Side-chain changes in a minibinder against catabolite activator protein

The starting design was a helical minibinder of 91 residues, modelled against bacterial catabolite activator protein. Its first and third helices lay against a helical stretch of the target, and the first also reached across to neighbouring strands and loops.

Target sequence: MQNTTPFRELWLKFSEEELLPEADSLLRDAPDVVRNSVTTLHIYNGQNLICQGDPAQAVYIILDGEFIVNKQAENGKQVGLTFCYRGEFLGEMEAICRQAYRYDVIALSDCRVLRMPAATFLSWLSQDHRLSLLLNRQLAKRCLINGEQRLMNAVDSIENNLLYMLTQISGHQIHLPRDMLASILGTSRRHTDKVLLRLKTQGKITLSEGVIGLVKPD

Starting binder sequence: MIPLVLLVVLYYLEQIIFDIAASFDDDDDDDSEESRRSRRRSLEEMEEVIDELLESLDDESDMDDETKEARKEILEEVKELIRRLIRELED

Folding the sequences together gives this model.
């Protein structure tokens, strides 16, 4: 029976070439109680890391892979495409605001994350101004990117959103259930299938065994 | 308290950005117009909070100059985004 690997051993297990940027530095300097609280989780392509409405009892840091925050209006309308990558935090704002998780967070590839109890995260945040500055920068950058996209492009086509999604994922490929992909794109399963066929016929994507890939751009 | 207040403002600002995107197809509807006024009012309140944070930052004695400058830069960029969003909701 395997126990949770200690934080120090987890970092050594990942080569120095794969060190997280700013988050690594902060975690390396964190108190032992913080470092000893983290565990590694593997989240496979298409699985939820975070389910909307669950109690925000953990904060996550992405080690590897890509996630999408599934921000969809009640009527199924797409309201934004927010991608999260290595070094970014997830669930931190719900922990800070003491609210349930606001959106589903779905893996777009095979991912690894560090999991920290929310109470430990909040204690760490209260003691280290470098963490609060990092979070200020990351969240502000996210707001600026999303705000600019909305100010410049009020509506984008389903085709363009799919192509954009493919550019945001390492390897430029996604493999998701069609109903989940349609939900992320904010449209019907039938319309999603039509868009995929159209893009394939145009030579812009490949479709093989449920894998959707971007054709090498010129 | 400046970092935590800024984080809360940014969290709710992201919500307003998404609400604007969700309401894009709602032209000239009375409910849509009321929603636009409510969002505009919220953004104006956020701008006021940002201004208060900028003033407080200048007086912060426990923060070094490099950290003050970094946070000031963030606050100014967020303020400009808020102002642009307010203009988008004006009519």
């Amino acid at each position: 029976m395997q126990n949770t690997t200690p934080f120090r051993e987890l970092w050594l297990k990942f080569s120095e070439e794969e060190l997280l940027p700013e988050a690594d530095s902060l975690l390396r300097d964190a108190p032992d109680v913080v470092r000893n609280s983290v565990t590694t989780l593997h989240i496979y392509n298409g699985q939820n890391l975070i389910c909307q409405g669950d109690p925000a009892q953990a904060v996550y840091i992405i080690l590897d892979g890509e996630f999408i925050v599934n921000k969809q209006a009640e009527n199924g309308k797409q309201v934004g495409l927010t991608f999260c990558y290595r070094g970014e935090f997830l669930g931190e704002m719900e922990a800070i605001c003491r609210q349930a998780y606001r959106y589903d967070v779905i893996a777009l590839s095979d991912c690894r994350v560090l999991r920290m109890p929310a109470a430990t995260f909040l204690s760490w945040l209260s003691q280290d101004h470098r963490l609060s500055l990092l979070l200020n920068r990351q969240l502000a950058k996210r707001c600026l990117i999303n705000g600019e996209q909305r100010l410049m492009n009020a509506v984008d086509s389903i085709e363009n959103n799919l192509l954009y999604m493919l550019t945001q994922i390492s390897g430029h490929q996604i493999h998701l259930p069609r109903d989940m992909l349609a939900s992320i794109l904010g449209t019907s399963r039938r319309h999603t299938d039509k868009v995929l066929l159209r893009l394939k016929t145009q030579g812009k994507i490949t479709l093989s065994e449920g894998v959707i890939g971007l054709v090498k751009p010129d | 308290m400046i970092p935590l207040v800024l984080l809360v403002v940014l969290y709710y600002l992201e919500q307003i950005i998404f609400d604007i995107a969700a309401s894009f197809d709602d032209d000239d509807d009375d409910d849509s117009e009321e929603s636009r006024r409510s969002r505009r009012r919220s953004l104006e309140e956020m701008e006021e909070v940002i201004d208060e944070l900028l003033e407080s930052l200048d007086d912060e004695s426990d923060m070094d100059d490099e950290t003050k400058e970094a946070r000031k830069e963030i606050l100014e960029e967020v303020k400009e985004l808020i102002r642009r969003l307010i203009r988008e909701l004006e009519d």

On the binder's first helix, L7, L10, L13 and I17 formed a greasy stripe along target residues that included L135, L139 and C143. On its third helix, I74 rested on target N136 and R137, while L81 and L85 met target L144 and L151, respectively. Binder E14, D25 and R84 made salt bridges to target K71, K77 and E148.

All structures and outcomes here were computed, and none was confirmed by experiment. Each step tested a mutation in the working design, the best binder up to that point, beginning with the starting design.

Step 1. L85V yielded a binder predicted to grip the target far less firmly than the working design. Leucine, on the third helix, had rested against target L151, which the shorter valine only grazed. Binder E77 also lost target L144, and binder L81 lost target G147, although Y11 gained a backbone hydrogen bond to target R102. Leucine's reach may have helped seat the whole third helix, and it was kept.

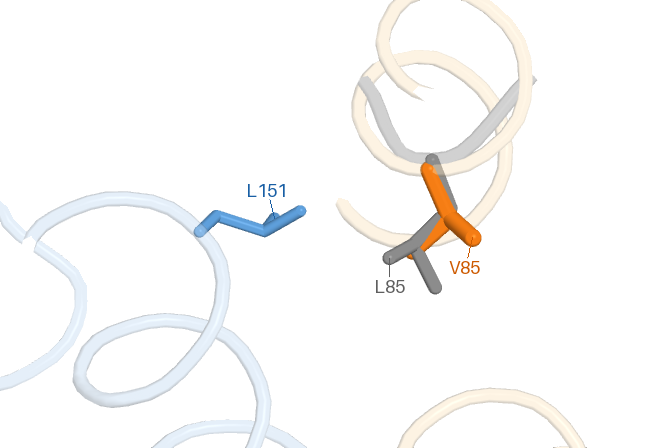
L85V beside target L151, with the old binder laid onto the new pose, the old side chain in gray, the new one in orange and the target residue in blue. Only one of the repeated predictions is pictured each time, with dashes for its possible hydrogen bonds; a bond that most other predictions lack is treated as absent in the text.

Step 2. The L6N variant was predicted to bind much less avidly than the working design. L6, early in the first helix, had lain against target N136, but with asparagine there the binder could not be placed reliably. A polar neighbour evidently did not call for a polar partner, perhaps because leucine both covered that surface and favoured the helix. L6 stayed.

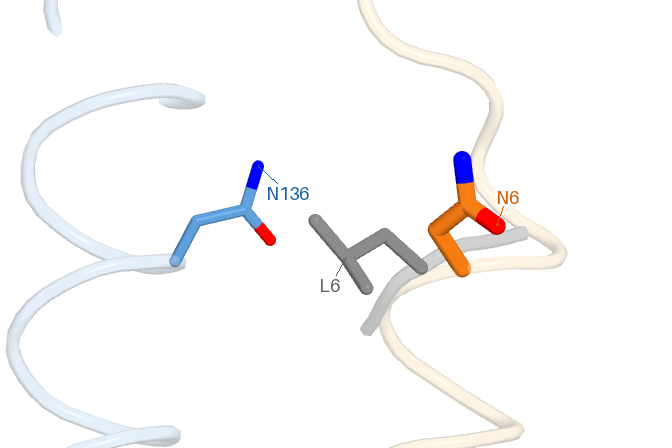
L6N near target N136.

Step 3. Given I74W, the binder was expected to bind far worse. Isoleucine had fitted against N136 and R137 on the target helix, whereas the tryptophan variant had no dependable binding arrangement. The large double ring was probably too bulky for the space between the helices, and the mutation was dropped.

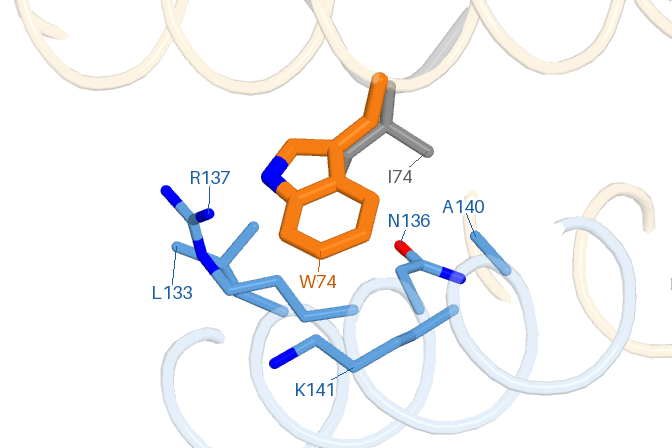
I74W laid onto the earlier design's pose, with target L133, N136, R137, A140 and K141.

Step 4. F18L gave a weaker predicted grip than the working design. The phenylalanine, on the first helix, had covered target K71, V79 and G80 in the strand region. Leucine kept the first two but lost G80, suggesting that a broad, flat ring covered this surface better than a smaller branched chain. F18 remained.

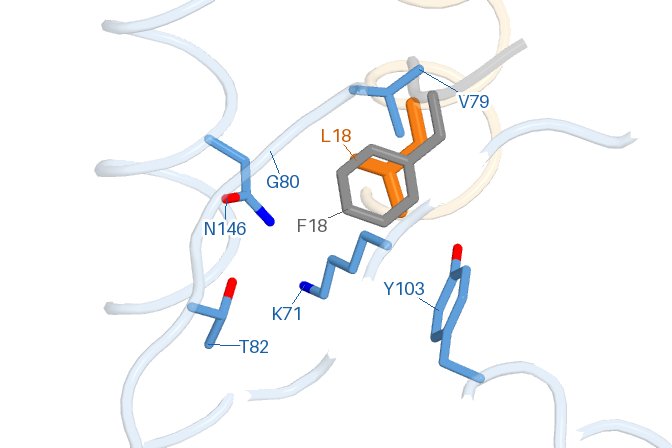
F18L among target K71, V79, G80 and Y103.

Step 5. The Y11H variant was predicted to bind less avidly than the working design. From the first helix, tyrosine had touched target M93 and C97 and made a hydrogen bond to Q99 in a target loop. Histidine retained only M93. Its shorter, more polar ring apparently could not span the site, so tyrosine was retained.

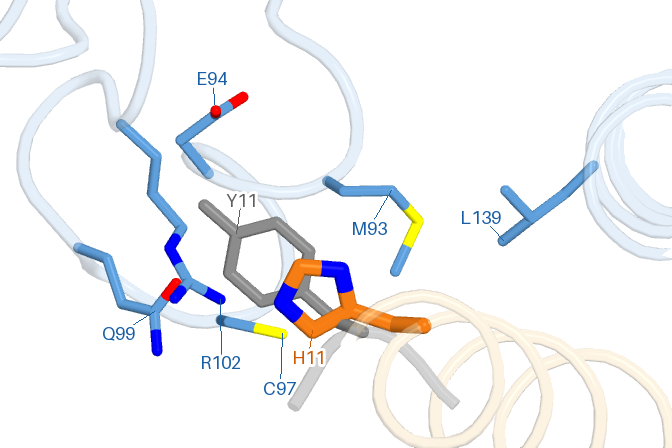
Y11H facing target M93, C97 and Q99.

Step 6. With E14Y, the binder was predicted to bind better. Glutamate, midway along the first helix, had formed a salt bridge with target K71. Tyrosine instead nestled among target T82, Y103, L139, R142 and C143, and made a hydrogen bond to T82. Filling this pocket between strand and helix seemed to outweigh losing both the salt bridge and the bond from binder Y11 to target Q99. The E14Y variant became the working design.

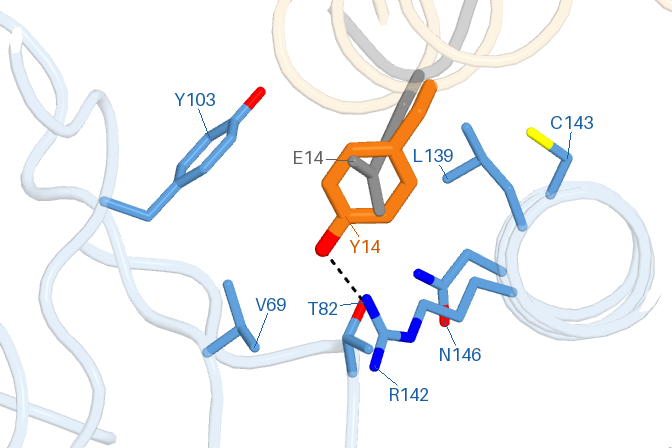
E14Y among target T82, Y103, L139, R142 and C143.

Step 7. A22I yielded a binder modelled to grip about as firmly as the working design. Alanine, late in the first helix, had made no lasting contact, while isoleucine reached target K77 and V79. Binder F18 also picked up target G80, and binder A21 picked up target R150. The added contacts brought no clear benefit, possibly because they lay at the rim of the interface, and the mutation was not adopted.

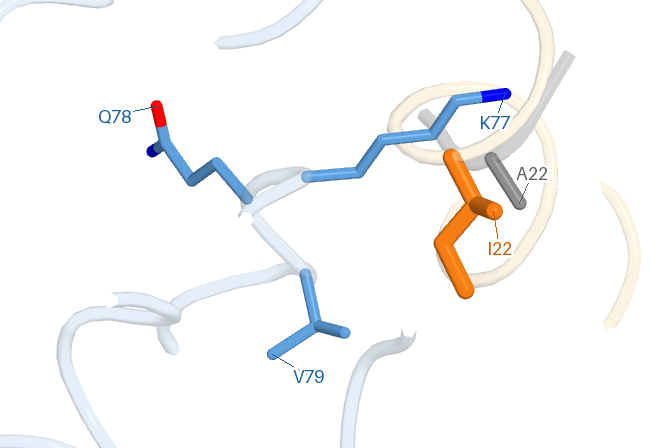
A22I beside target K77, Q78 and V79.

Step 8. The Y11F variant was expected to bind far less avidly than the working design. Tyrosine still lay against target M93 and C97, but removing its hydroxyl left the binder's placement uncertain. This suggested that the polar tip mattered as well as the ring. The bond to target Q99 had already gone, however, so the contacts did not fully explain the loss. Y11 stayed.

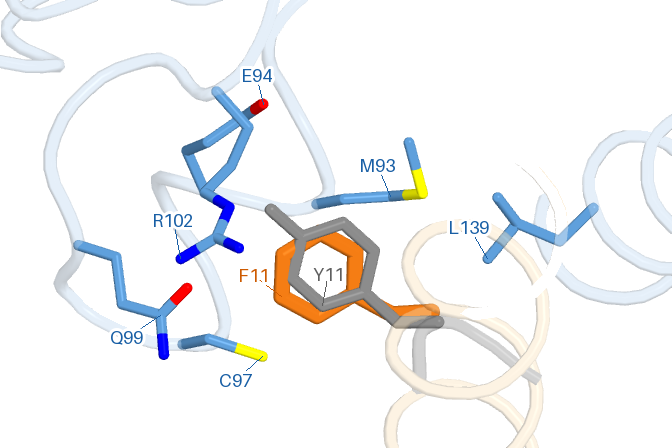
Y11F near target M93, E94, C97 and Q99.

Step 9. Given Y11R, the binder was again expected to bind much worse. A flexible, charged chain replaced the ring that had rested on target M93 and C97, and no trustworthy complex emerged. Taken with histidine and phenylalanine, this suggested that the site needed tyrosine's combination of length, ring and hydroxyl. The working design was unchanged.

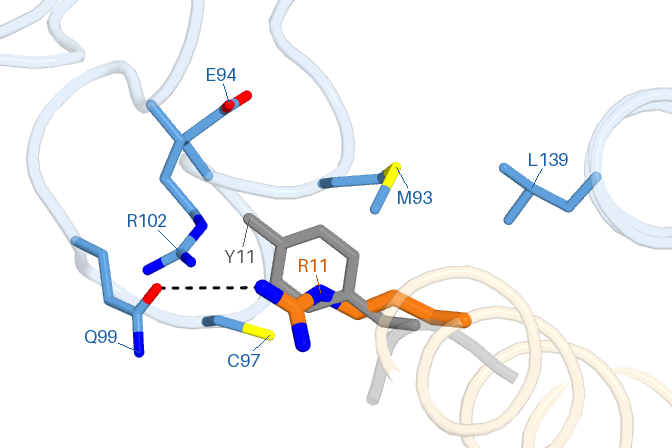
Y11R near target M93, E94, C97 and R102.

Step 10. Y14I produced a far weaker predicted grip than the working design. Tyrosine had filled the pocket lined by target Y103, L139, R142 and C143 and bonded to target T82. With isoleucine, the binder's position could not be established. Greasiness alone seemed insufficient, since this short, branched chain had neither tyrosine's reach nor the polar end that tyrosine and glutamate both offered. Y14 was kept.

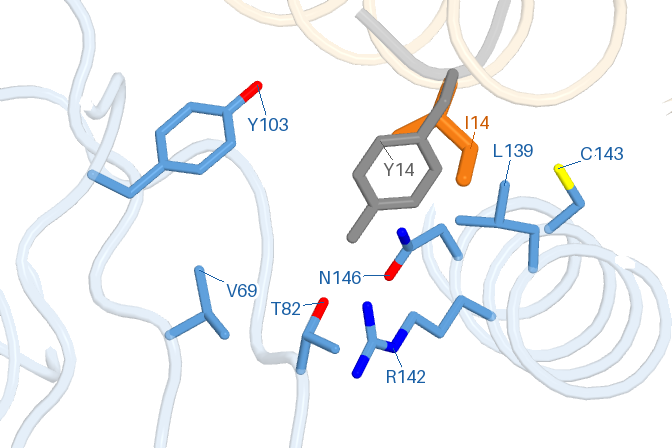
Y14I among target T82, Y103, L139, R142 and C143.

Step 11. The P3Y variant was computed to bind much less avidly than the working design. Proline, at the start of the first helix, had made a backbone hydrogen bond to target N136. Tyrosine kept that bond and added contacts with target F14 and S132, but the binder shifted, and its F24 lost target R150. Accommodating a large ring at one end may have unseated the rest of the helix. P3 remained.

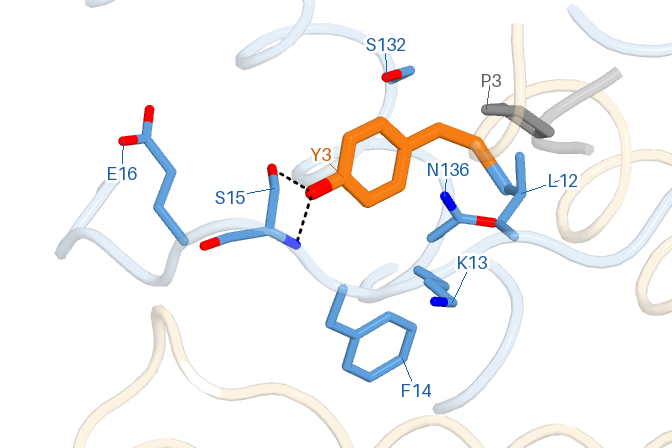
P3Y near target F14, S132 and N136.

Step 12. With I17M, the binder was predicted to bind far worse. From the first helix, isoleucine had sat against target C143, N146 and G147, whereas the methionine variant found no convincing fit. A glycine lets a neighbouring helix come close, and compact isoleucine probably suited that shallow surface better than a longer, floppier chain. The mutation was discarded.

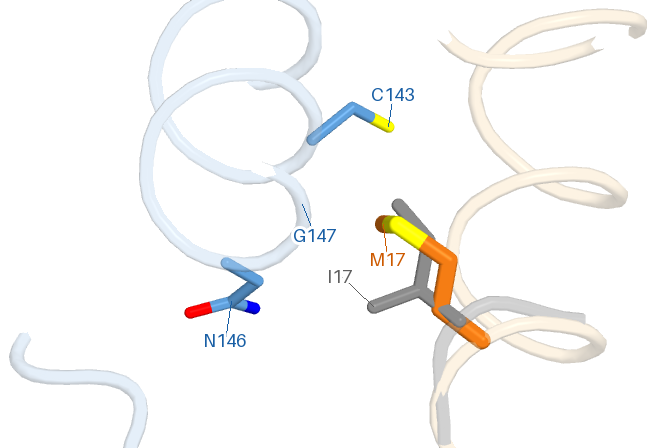
I17M against target C143, N146 and G147.

Step 13. M46I yielded a binder predicted to grip more firmly than the working design. Neither residue at this position on the second helix made sustained contact with the target. Elsewhere, binder Y14 and F18 both gained contact with target L81, while the binder's own L81 lost target C143. The effect was presumably indirect, perhaps through the packing of the binder's helices, but the contacts did not establish a cause. M46I joined E14Y in the working design.

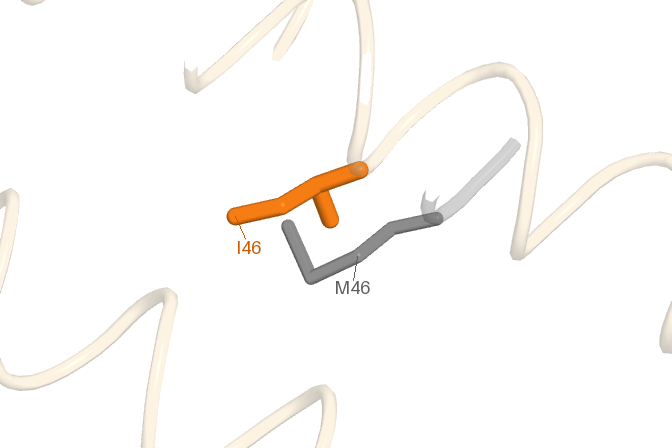
M46I, with no target residue close enough to be drawn.

Step 14. The P3A variant was predicted to bind about as well as the working design. The backbone hydrogen bond to target N136 was lost, and alanine only brushed target S132 and N136. Binder F18 gained target G80, while both it and binder Y14 lost target L81. Set beside P3Y, this suggested that staying small mattered more here than keeping the bond. With no clear gain, proline stayed.

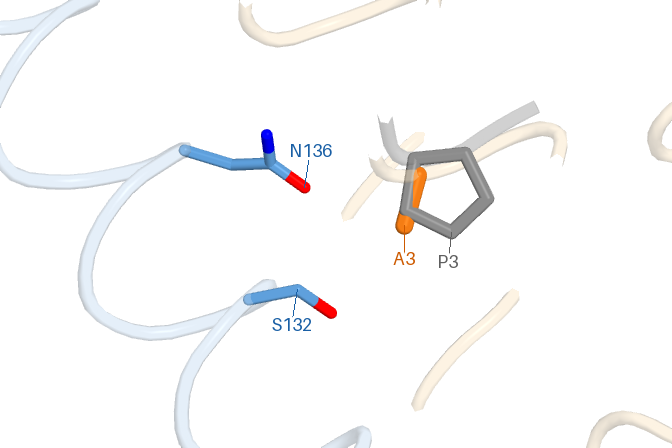
P3A beside target S132 and N136.

Step 15. Given F18A, the binder was expected to bind much worse. The ring had by now been covering target K71, V79, L81 and Y103, and trimming it to a methyl group left no reliable model of the complex. Leucine had earlier cost less, consistent with a patch that needed a large nonpolar side chain. F18 was retained.

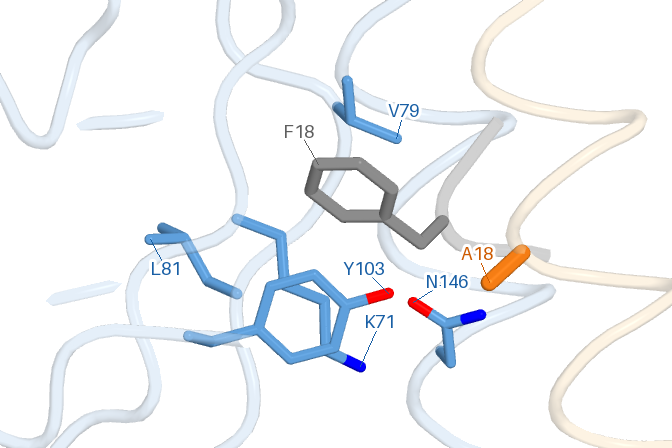
F18A among target K71, V79, L81 and Y103.

Step 16. F24H left the predicted grip about as firm as that of the working design. Phenylalanine, at the end of the first helix, had touched G186 in a target loop, while histidine only skimmed target K77 and D156. Binder Y14 and F18 again lost target L81 at no evident cost. This edge position seemed tolerant of a more polar ring, but the mutation was not carried forward.

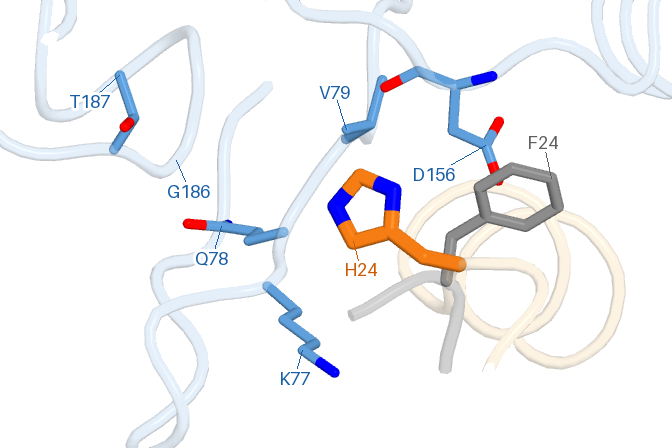
F24H near target K77, D156 and G186.

Step 17. The R71K variant was expected to bind less avidly than the working design. Arginine, on the binder's third helix, had made hydrogen bonds to target S132 and N136 and leaned on target L133. Lysine kept the charge but only a glancing contact with L133. Arginine's longer reach and forked, hydrogen-bonding head were probably what counted, and it stayed.

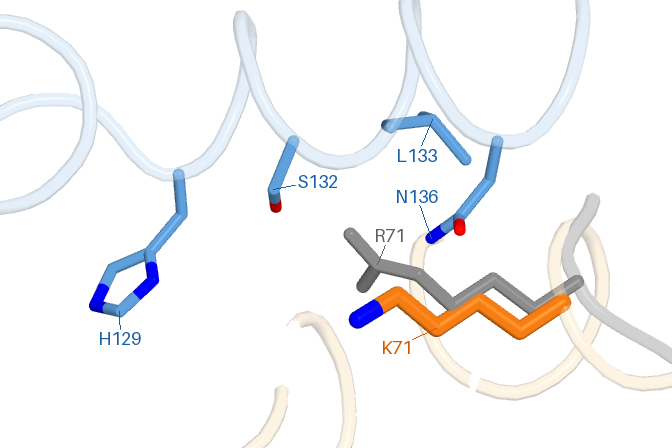
R71K beside target S132, L133 and N136.

Step 18. With I74N, the binder was predicted to bind far worse. Isoleucine had been lying against target N136 and R137, and with asparagine no credible arrangement was found. Since bulky tryptophan had also fared badly, the site appeared to need a side chain that was both nonpolar and moderate in size. I74 was kept.

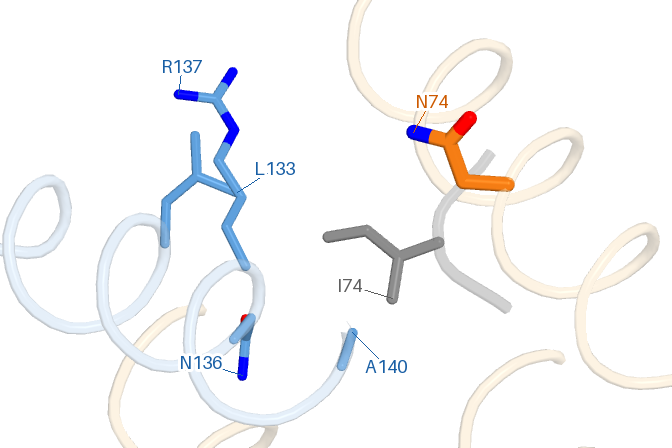
I74N laid onto the earlier design's pose, with target L133, N136, R137 and A140.

The best design overall was E14Y/M46I. It had a confidently modelled interface and was predicted to bind far better than the starting design.

Final binder sequence: MIPLVLLVVLYYLYQIIFDIAASFDDDDDDDSEESRRSRRRSLEEIEEVIDELLESLDDESDMDDETKEARKEILEEVKELIRRLIRELED

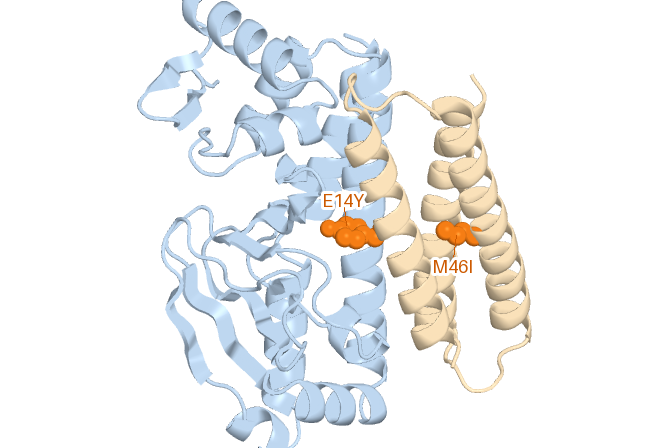
The whole final complex, with the target in pale blue, the binder in pale orange and the E14Y/M46I side chains as orange spheres.

For this target, the predictions favoured large rings at three positions on the binder's first helix. Y14 filled the pocket beside target T82, F18 covered the strand surface around target V79, and Y11 rested on target M93 and C97, bonding to target E94 in the final model. Along the target's helical face, they favoured medium-sized nonpolar side chains at binder L6, I17, I74 and L85, together with arginine at binder position 71 to bond to target S132 and N136. Away from the interface, isoleucine was preferred to methionine at binder position 46.

The predictions argued against shrinking those rings or removing the hydroxyl of Y11, against asparagine at binder positions 6 and 74, and against large rings at 3 and 74. Even the conservative-looking I17M, R71K and L85V were disfavoured. Binder positions 22 and 24 tolerated the mutations tried, and position 3 accepted a small side chain, but extra contact at these edges brought no predicted gain.